Designing a helical minibinder against a Campylobacter YolD-like protein

How does a small protein grip a helix whose surface mixes acidic side chains with an aromatic ring, a leucine and a few small residues? Covering the nonpolar parts drives association, but any charge buried along the way needs a partner. That is the problem posed by this site on a YolD-like protein from Campylobacter, a helical stretch with a loop beside it.

Target sequence: MKNDRAKIFSSFNPLSTLSKALREQERQASQKLEIDEAKAYENLEILSTLKPGDNISLTYHDGFDCIHLSGLTTQINLKLQKINIAKTEINFNDIYDITKNS

Starting binder, 67 residues: DKEEIKILEELIKIVIDAIKKLVEFVKKNKLSGGEKEAVKILFDIFINIKIILDEALEEAKKKAKNQ

Modelled complex:
Amino acid sequence: MKNDRAKIFSSFNPLSTLSKALREQERQASQKLEIDEAKAYENLEILSTLKPGDNISLTYHDGFDCIHLSGLTTQINLKLQKINIAKTEINFNDIYDITKNS
Amino acid sequence: DKEEIKILEELIKIVIDAIKKLVEFVKKNKLSGGEKEAVKILFDIFINIKIILDEALEEAKKKAKNQ
Repeated sequence: MKNDRAKIFSSFNPLSTLSKALREQERQASQKLEIDEAKAYENLEILSTLKPGDNISLTYHDGFDCIHLSGLTTQINLKLQKINIAKTEINFNDIYDITKNS
Repeated sequence: DKEEIKILEELIKIVIDAIKKLVEFVKKNKLSGGEKEAVKILFDIFINIKIILDEALEEAKKKAKNQ
């Protein structure tokens, strides 16, 4: 939530509330990185070959941070451009890197 | 029908190979604006063909299961 500056200065128990707000603000400062077109095509190629059960490693932006995740693909939807790993759903556009582990 | 499933799987392999070759082409060449647009169109076509073939394969597998 990008409008947290008003919350940071809100009157409450300011020591506890401010500490939590500062940690959340530091996480939100992480900016989504841009990848080049060749890498995006390479990622989409790999995604287009995946089937449920494939073991993969990927790096994506979750809205706050760059997250590294490894695991078994549970679902892939090329039409909606989404991949599921366990209970995490990831949009293709948020993926920085993906590789098949086997 | 097992023959239909096999044919669809072979067609999917052909499309996947085409996508791989297109990615290799993009990595090896510095493309101009017109060339970039042509590649983007081809990539979209191959991805959509893959989607269509995947759906056809799932339907064929459903039929084999339901007979």

Every structure and every binding outcome here is a computational prediction, not an experimental measurement. All edits are to the binder. Each variant is compared with the parent sequence, the best design so far, and its edits are kept only if it becomes the new parent.

1. What happens with V39A/I47M? Both sit on the binder's second helix, where V39 rests against target Y41 and I47 against target L44. The modelled interface deteriorates sharply. A39 hardly reaches the tyrosine, and M47 lies against target S48 instead of the leucine. Shortening the valine may leave the ring poorly covered, though this pair alone cannot assign blame.

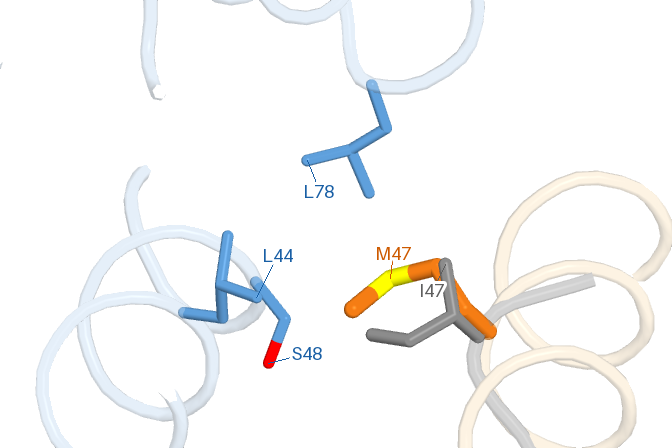
I47M near target L44, S48 and L78, with the old side chain gray, the new one orange and target residues blue, as in all close-ups. Each close-up shows one of several predicted models, with close polar atoms joined by dashes; a bond that most other predictions lack is treated as absent in the text.

2. How does F43Y/E55D fare? On the second helix, F43 covers target Y41 and L44, while E55 only grazes target K79. Predicted binding is reduced. Y43 keeps both neighbors, D55 forms a salt bridge with the lysine, and binder K36 gains contact with target E37. These contacts do not explain the loss, but burying the new hydroxyl may be costly.

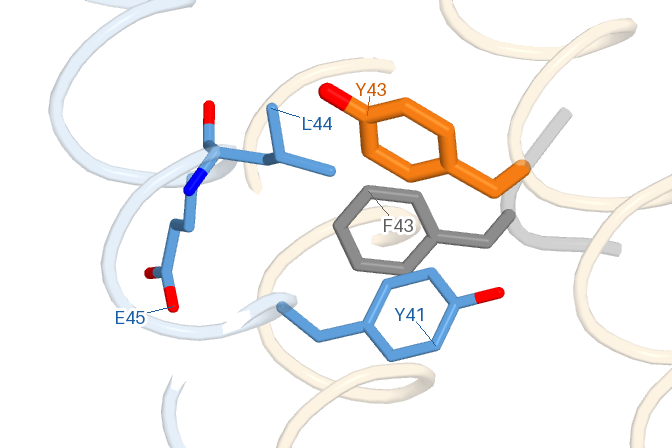
F43Y beside target Y41, L44 and E45.

3. What about L42T/I47M? Binder L42, on the second helix, has no consistent contact with the target, and I47 lies against target L44. The modelled interface improves, and this variant becomes the parent sequence. T42 also stays clear of the target, while the longer, flexible M47 settles against target S48. Neither edit can take sole credit, but since methionine is tolerated here, V39A is the likelier cause of the loss in variant 1.

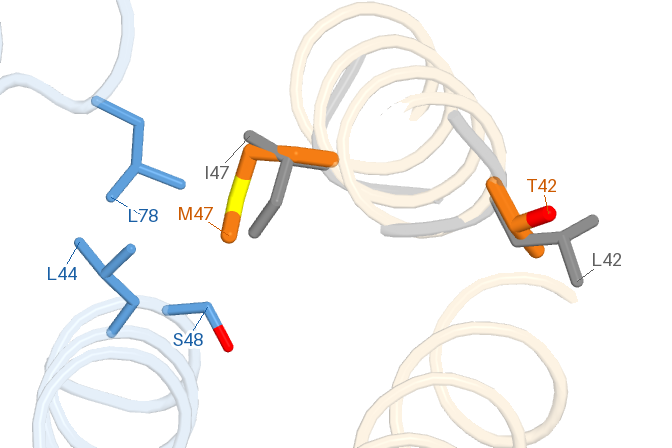
I47M and L42T, shown with target L44, S48 and L78.

4. What does I16L/K36R do? In the current parent, I16 on the first helix just brushes target T49, and K36 on the second forms a salt bridge with target E37. The pair is expected to enhance affinity, and both edits join the parent sequence. L16 now rests on target S48, and R36 keeps the bridge. Leucine, branching farther from the backbone, may fit better, and arginine offers the carboxylate more hydrogen-bond donors; either could contribute.

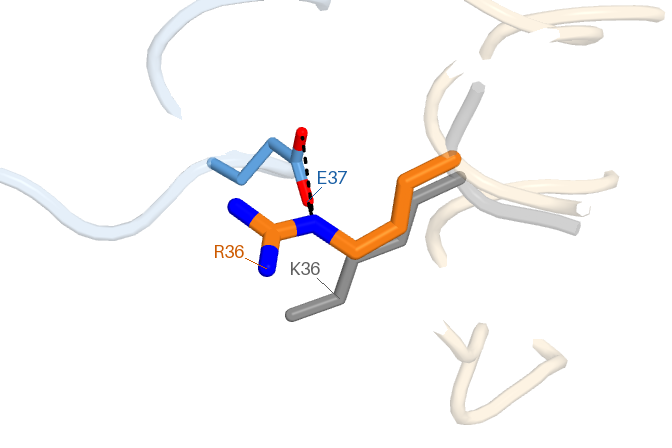
K36R next to target E37.

5. How does the site respond to V26Y/K50R? V26, on the first helix, sits against target A38 and Y41, and K50, on the second, hydrogen-bonds to the backbone of target S48. Predicted binding is greatly reduced. R50 keeps that bond and reaches target L78. Y26 hydrogen-bonds to target E37 and still touches target A38, but both it and binder V39 lose target Y41. Although binder K40 and M47 gain contacts, the bulky ring probably disturbs a close fit around the target's tyrosine.

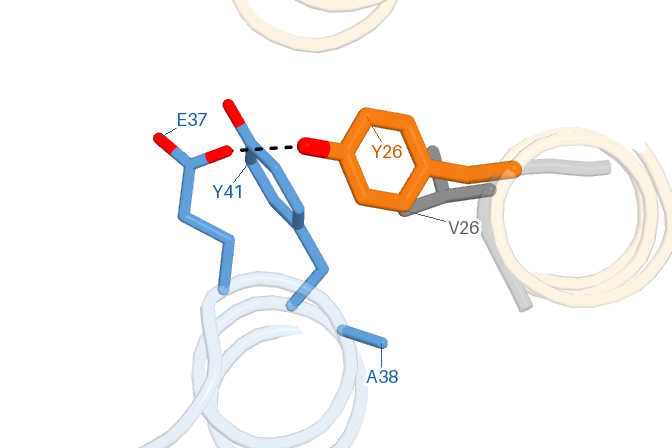
V26Y among target E37, A38 and Y41.

6. What follows from L16Y/V26I? L16 meets target S48, and V26 meets target A38 and Y41. These edits are expected to hurt. Y16 hydrogen-bonds to target E45 and leans on it and target T49, while I26 keeps the valine's partners. Binder M47, K50 and E55 gain contacts, but binder V39 again loses target Y41. Larger side chains may shift the helices enough to outweigh the additions.

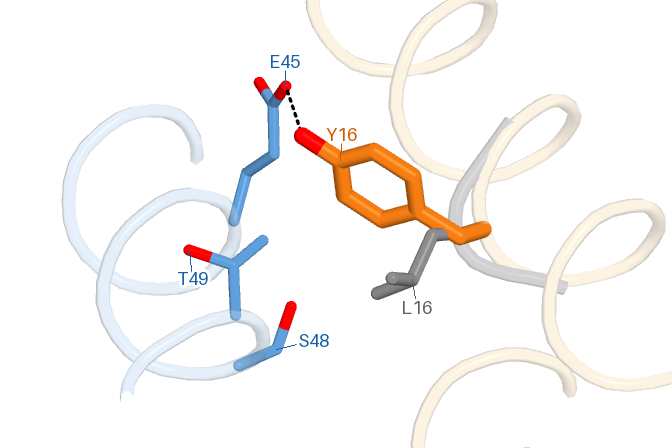
L16Y with target E45, S48 and T49.

7. What is the effect of L16K/K50E? Both old residues engage target S48, L16 by packing and K50 through a hydrogen bond to its backbone. The modelled interface deteriorates severely, and no reliable arrangement of the complex emerges. Glutamate cannot donate a hydrogen bond as lysine does, and position 16 trades a nonpolar contact for a charge, so either edit could be responsible.

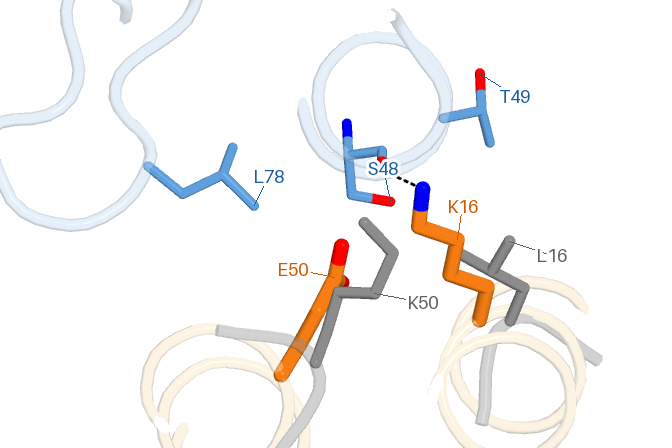
L16K and K50E, shown with target S48, T49 and L78.

8. Where does M47Y/I51D lead? M47 lies on target S48, and I51, a turn farther along, on L78 and K79 of the target's loop. The pair is expected to reduce affinity substantially. Y47 hydrogen-bonds to the backbone of target L44 and touches target L44, S48, L78, Q81 and F92. D51, however, scarcely reaches the loop, and binder E55 loses the salt bridge it has with target K79 in the parent. Losing the nonpolar hold on the loop plausibly costs more than the tyrosine adds.

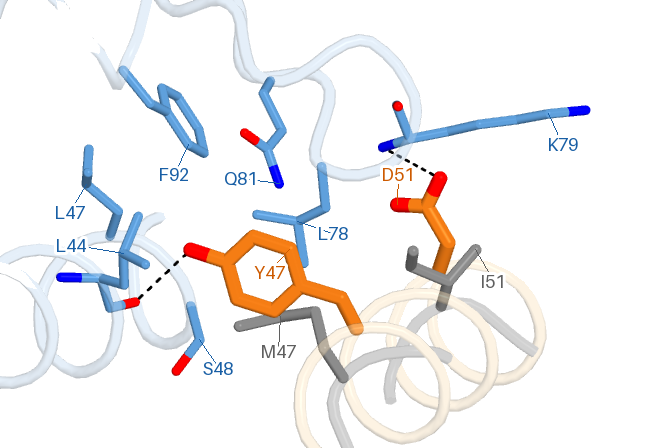
M47Y and I51D with target L44, L47, S48, L78, K79, Q81 and F92.

9. What comes of R36K/E55R? Each old residue forms a salt bridge, R36 with target E37 and E55 with target K79. Predicted binding is reduced. K36 still pairs with the glutamate and packs against it, whereas R55 finds no lasting partner. Replacing an attraction with like charges is the likely problem, though the return to lysine may also matter.

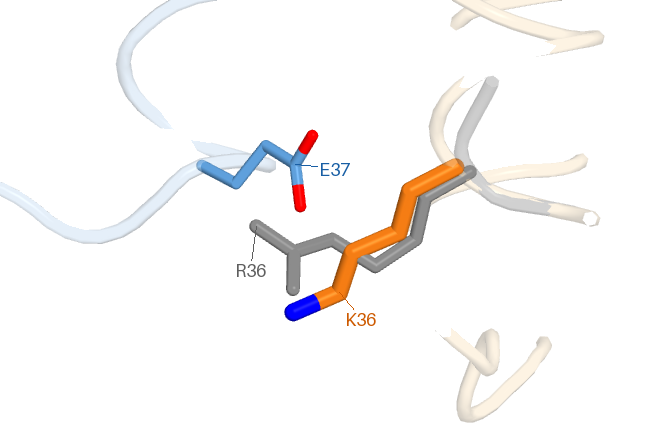
R36K next to target E37.

10. How does K40E/E55K turn out? K40, on the second helix, only skims target Y41, and E55 pairs with target K79. The modelled interface deteriorates. E40 remains marginal, and K55 makes no regular contact. A second positive residue at 55 thus accompanies a loss, which suggests the bridge is useful, although E40 also brings negative charge toward an acidic helix.

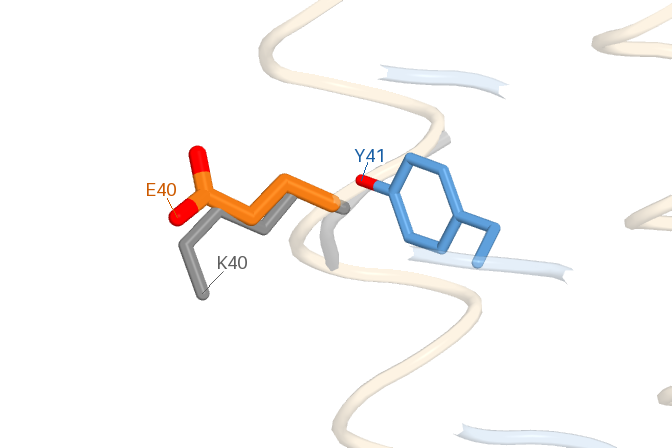
K40E near target Y41.

11. What does F43Y/D54E bring? F43 covers target Y41 and L44, and D54, on the same helix, lightly touches target L78. Predicted binding is much reduced, and the binder can no longer be placed with confidence. Tyrosine at 43 has now fared poorly with two different companion edits, hinting that its hydroxyl is unwelcome, but E54 may share the blame.

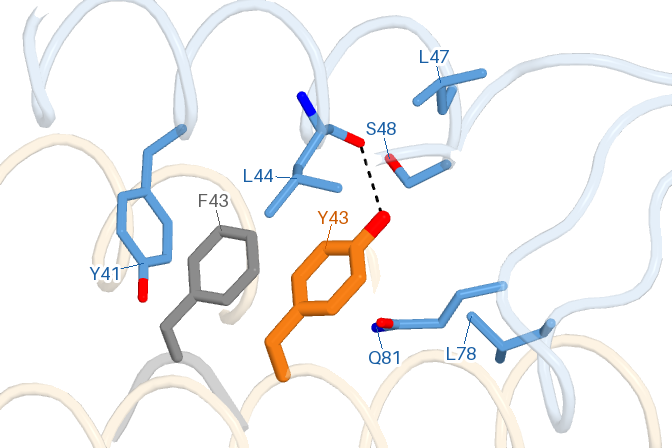
F43Y with target Y41, L44, L47, S48, L78 and Q81.

12. What about I19Y/V23I, both on the first helix? I19 lies against target E45, and V23 nestles among target Y41, E42 and E45. This combination is expected to hurt badly. Both new residues keep those partners, but binder L16 slides from target S48 to T49, and binder K27 picks up target A38. The extra bulk seems to displace the helix.

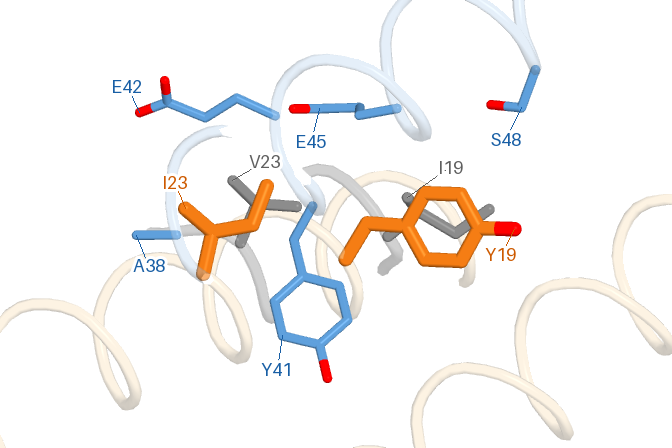
V23I and I19Y facing target A38, Y41, E42, E45 and S48.

13. What happens with L16I/M47L? L16 and M47 both rest on target S48, from different helices. The edits are expected to reduce affinity. I16 makes only glancing contact with target T49, as does L47 with target S48, L78 and Q81. Both remain nonpolar, so shape and reach are the probable explanation.

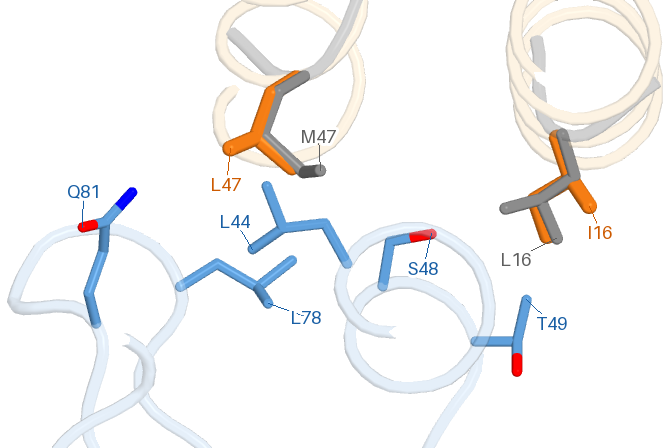
M47L and L16I around target L44, S48, T49, L78 and Q81.

14. How does I19N/K40I fare? I19 leans on target E45, while K40 is at the fringe of target Y41. The modelled interface deteriorates markedly, leaving no dependable binding geometry. Asparagine removes nonpolar surface and is a poor helix former, which makes it the stronger suspect, although the isoleucine is not tested alone.

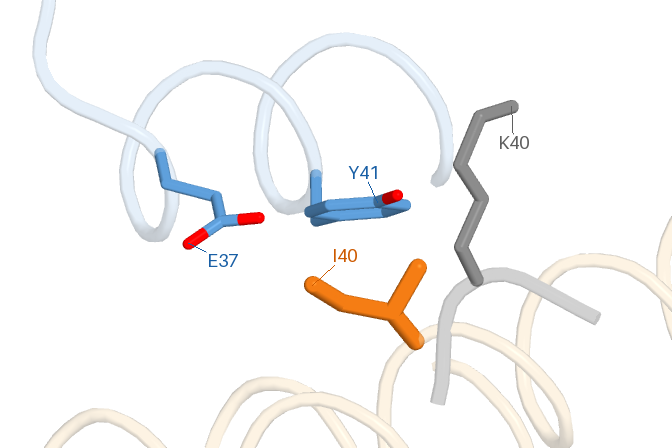
K40I near target E37 and Y41.

15. What is the effect of F43V/E55S? F43 spans target Y41 and L44, and E55 bridges to target K79. Predicted binding is heavily reduced, and the position of the binder becomes uncertain. Valine is probably too short to cover both nonpolar residues, and serine has no charge to offer the lysine.

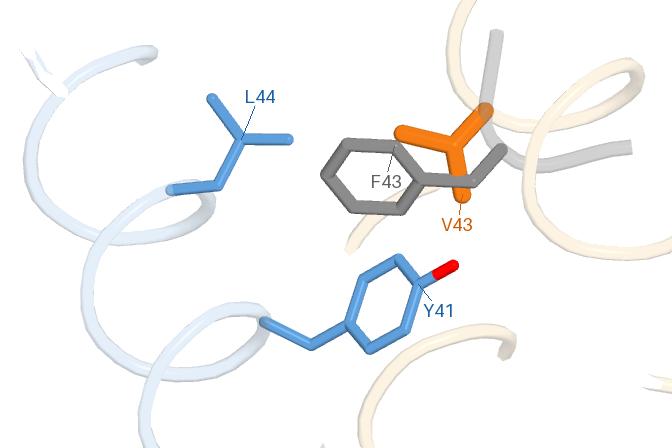
F43V beside target Y41 and L44.

16. What does L16F/F43L do? The swap moves an aromatic ring from position 43, against target Y41 and L44, to position 16, where leucine meets target S48. A large drop in affinity is expected, and the model yields no trustworthy complex. Leucine may not replace the broad, flat face of F43, while a ring at 16 may crowd the serine.

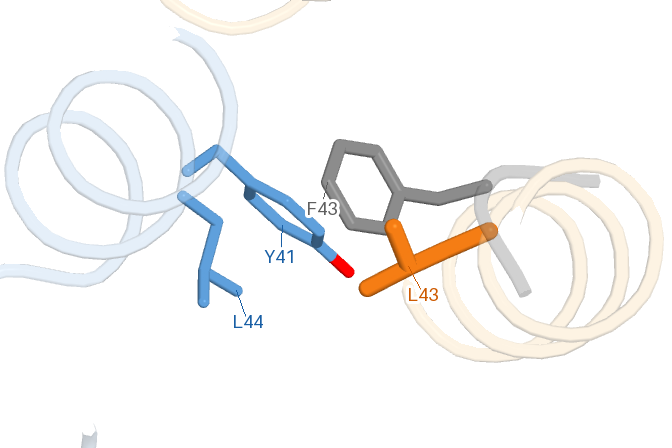
F43L with target Y41 and L44, the variant superimposed on the parent's pose.

17. What follows from K40M/M47L? K40 has only slight contact with target Y41, and M47 sits on target S48. The modelled interface deteriorates. M40 gets no better hold on the tyrosine, and L47 merely grazes target S48 and L78. This echoes variant 13 and suggests that methionine's reach matters.

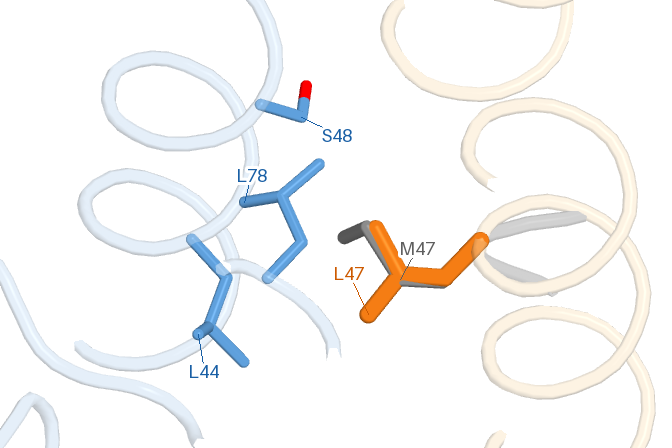
M47L near target L44, S48 and L78.

18. How does the site respond to I19Y/V26T? I19 touches target E45, and V26 touches target A38 and Y41. Predicted binding is far weaker. Y19 reaches target L44 as well as E45, but T26 hardly meets target Y41. Binder L16, V39 and F43 lose their contacts with target S48, Y41 and L44, respectively. As in variant 12, the ring at 19 may push the binder out of register, and the polar threonine may add to the cost.

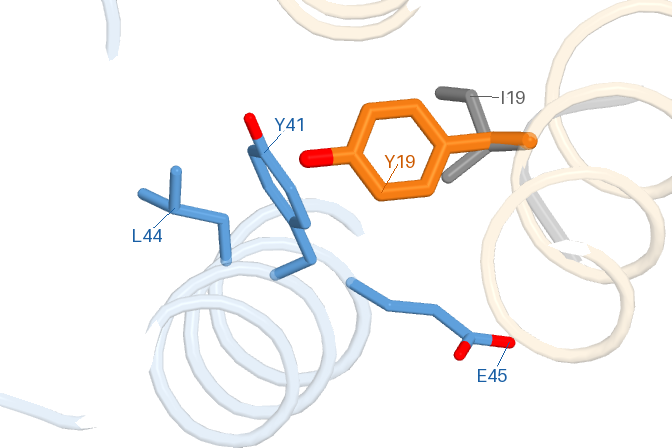
I19Y with target Y41, L44 and E45, the parent binder superimposed on the variant's pose.

19. What comes of V23L/V26T? Both valines flank target Y41, with V23 also meeting target E42 and E45, and V26 meeting target A38. The pair is expected to hurt greatly, and no convincing docked structure results. Leucine may overfill its space, while threonine puts a hydroxyl where a methyl group suited the nonpolar surroundings.

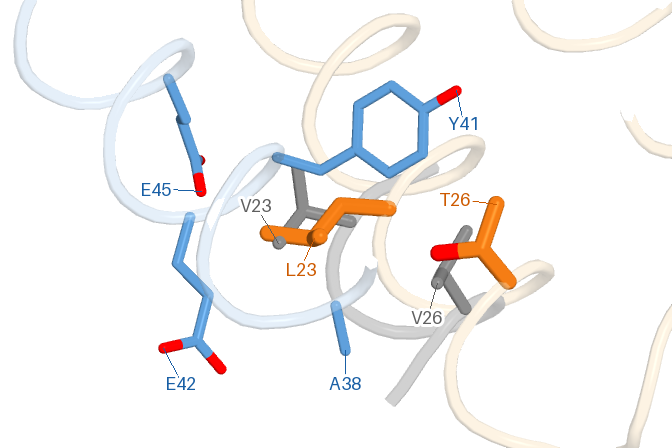
V23L and V26T facing target A38, Y41, E42 and E45.

The best design overall is variant 4, which carries I16L/K36R/L42T/I47M. Its predicted binding is improved over the start, and its interface is modelled with confidence.

Final binder: DKEEIKILEELIKIVLDAIKKLVEFVKKNKLSGGEREAVKITFDIFMNIKIILDEALEEAKKKAKNQ

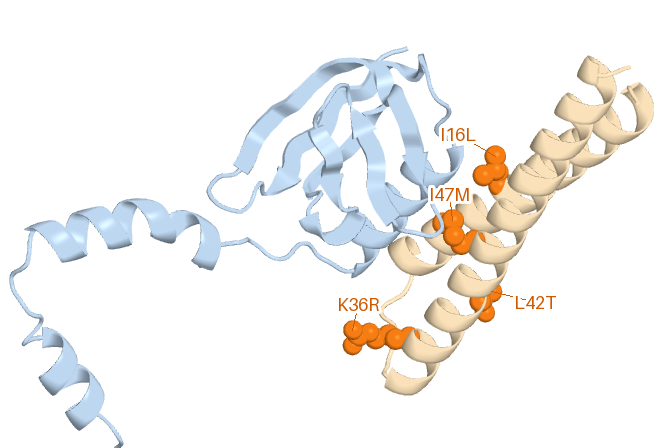
The whole final complex, with the target pale blue, the binder pale orange and side chains that differ from the start as orange spheres.

So what does this target want? The predictions favor a close-fitting nonpolar core around target Y41 and L44, built from binder valines at 23, 26 and 39 and phenylalanine at 43. They favor binder I19 and K20 along target E45, binder L16 and M47 against target S48, and binder I51 on the loop at target L78 and K79. Around this core, the preferred model pairs binder K27 with target E42, binder R36 with target E37 and binder E55 with target K79, while binder K50 donates a hydrogen bond to the backbone of target S48.

Because the edits come in pairs, these preferences are inferences. The predictions argue against aromatic bulk at binder positions 16, 19 and 26, against shrinking 39 or 43, against polar groups in the core, and against reversing the charge at 50 or 55. Extra contacts are not enough: several variants gain them and still lose predicted affinity, apparently because the existing fit is disturbed.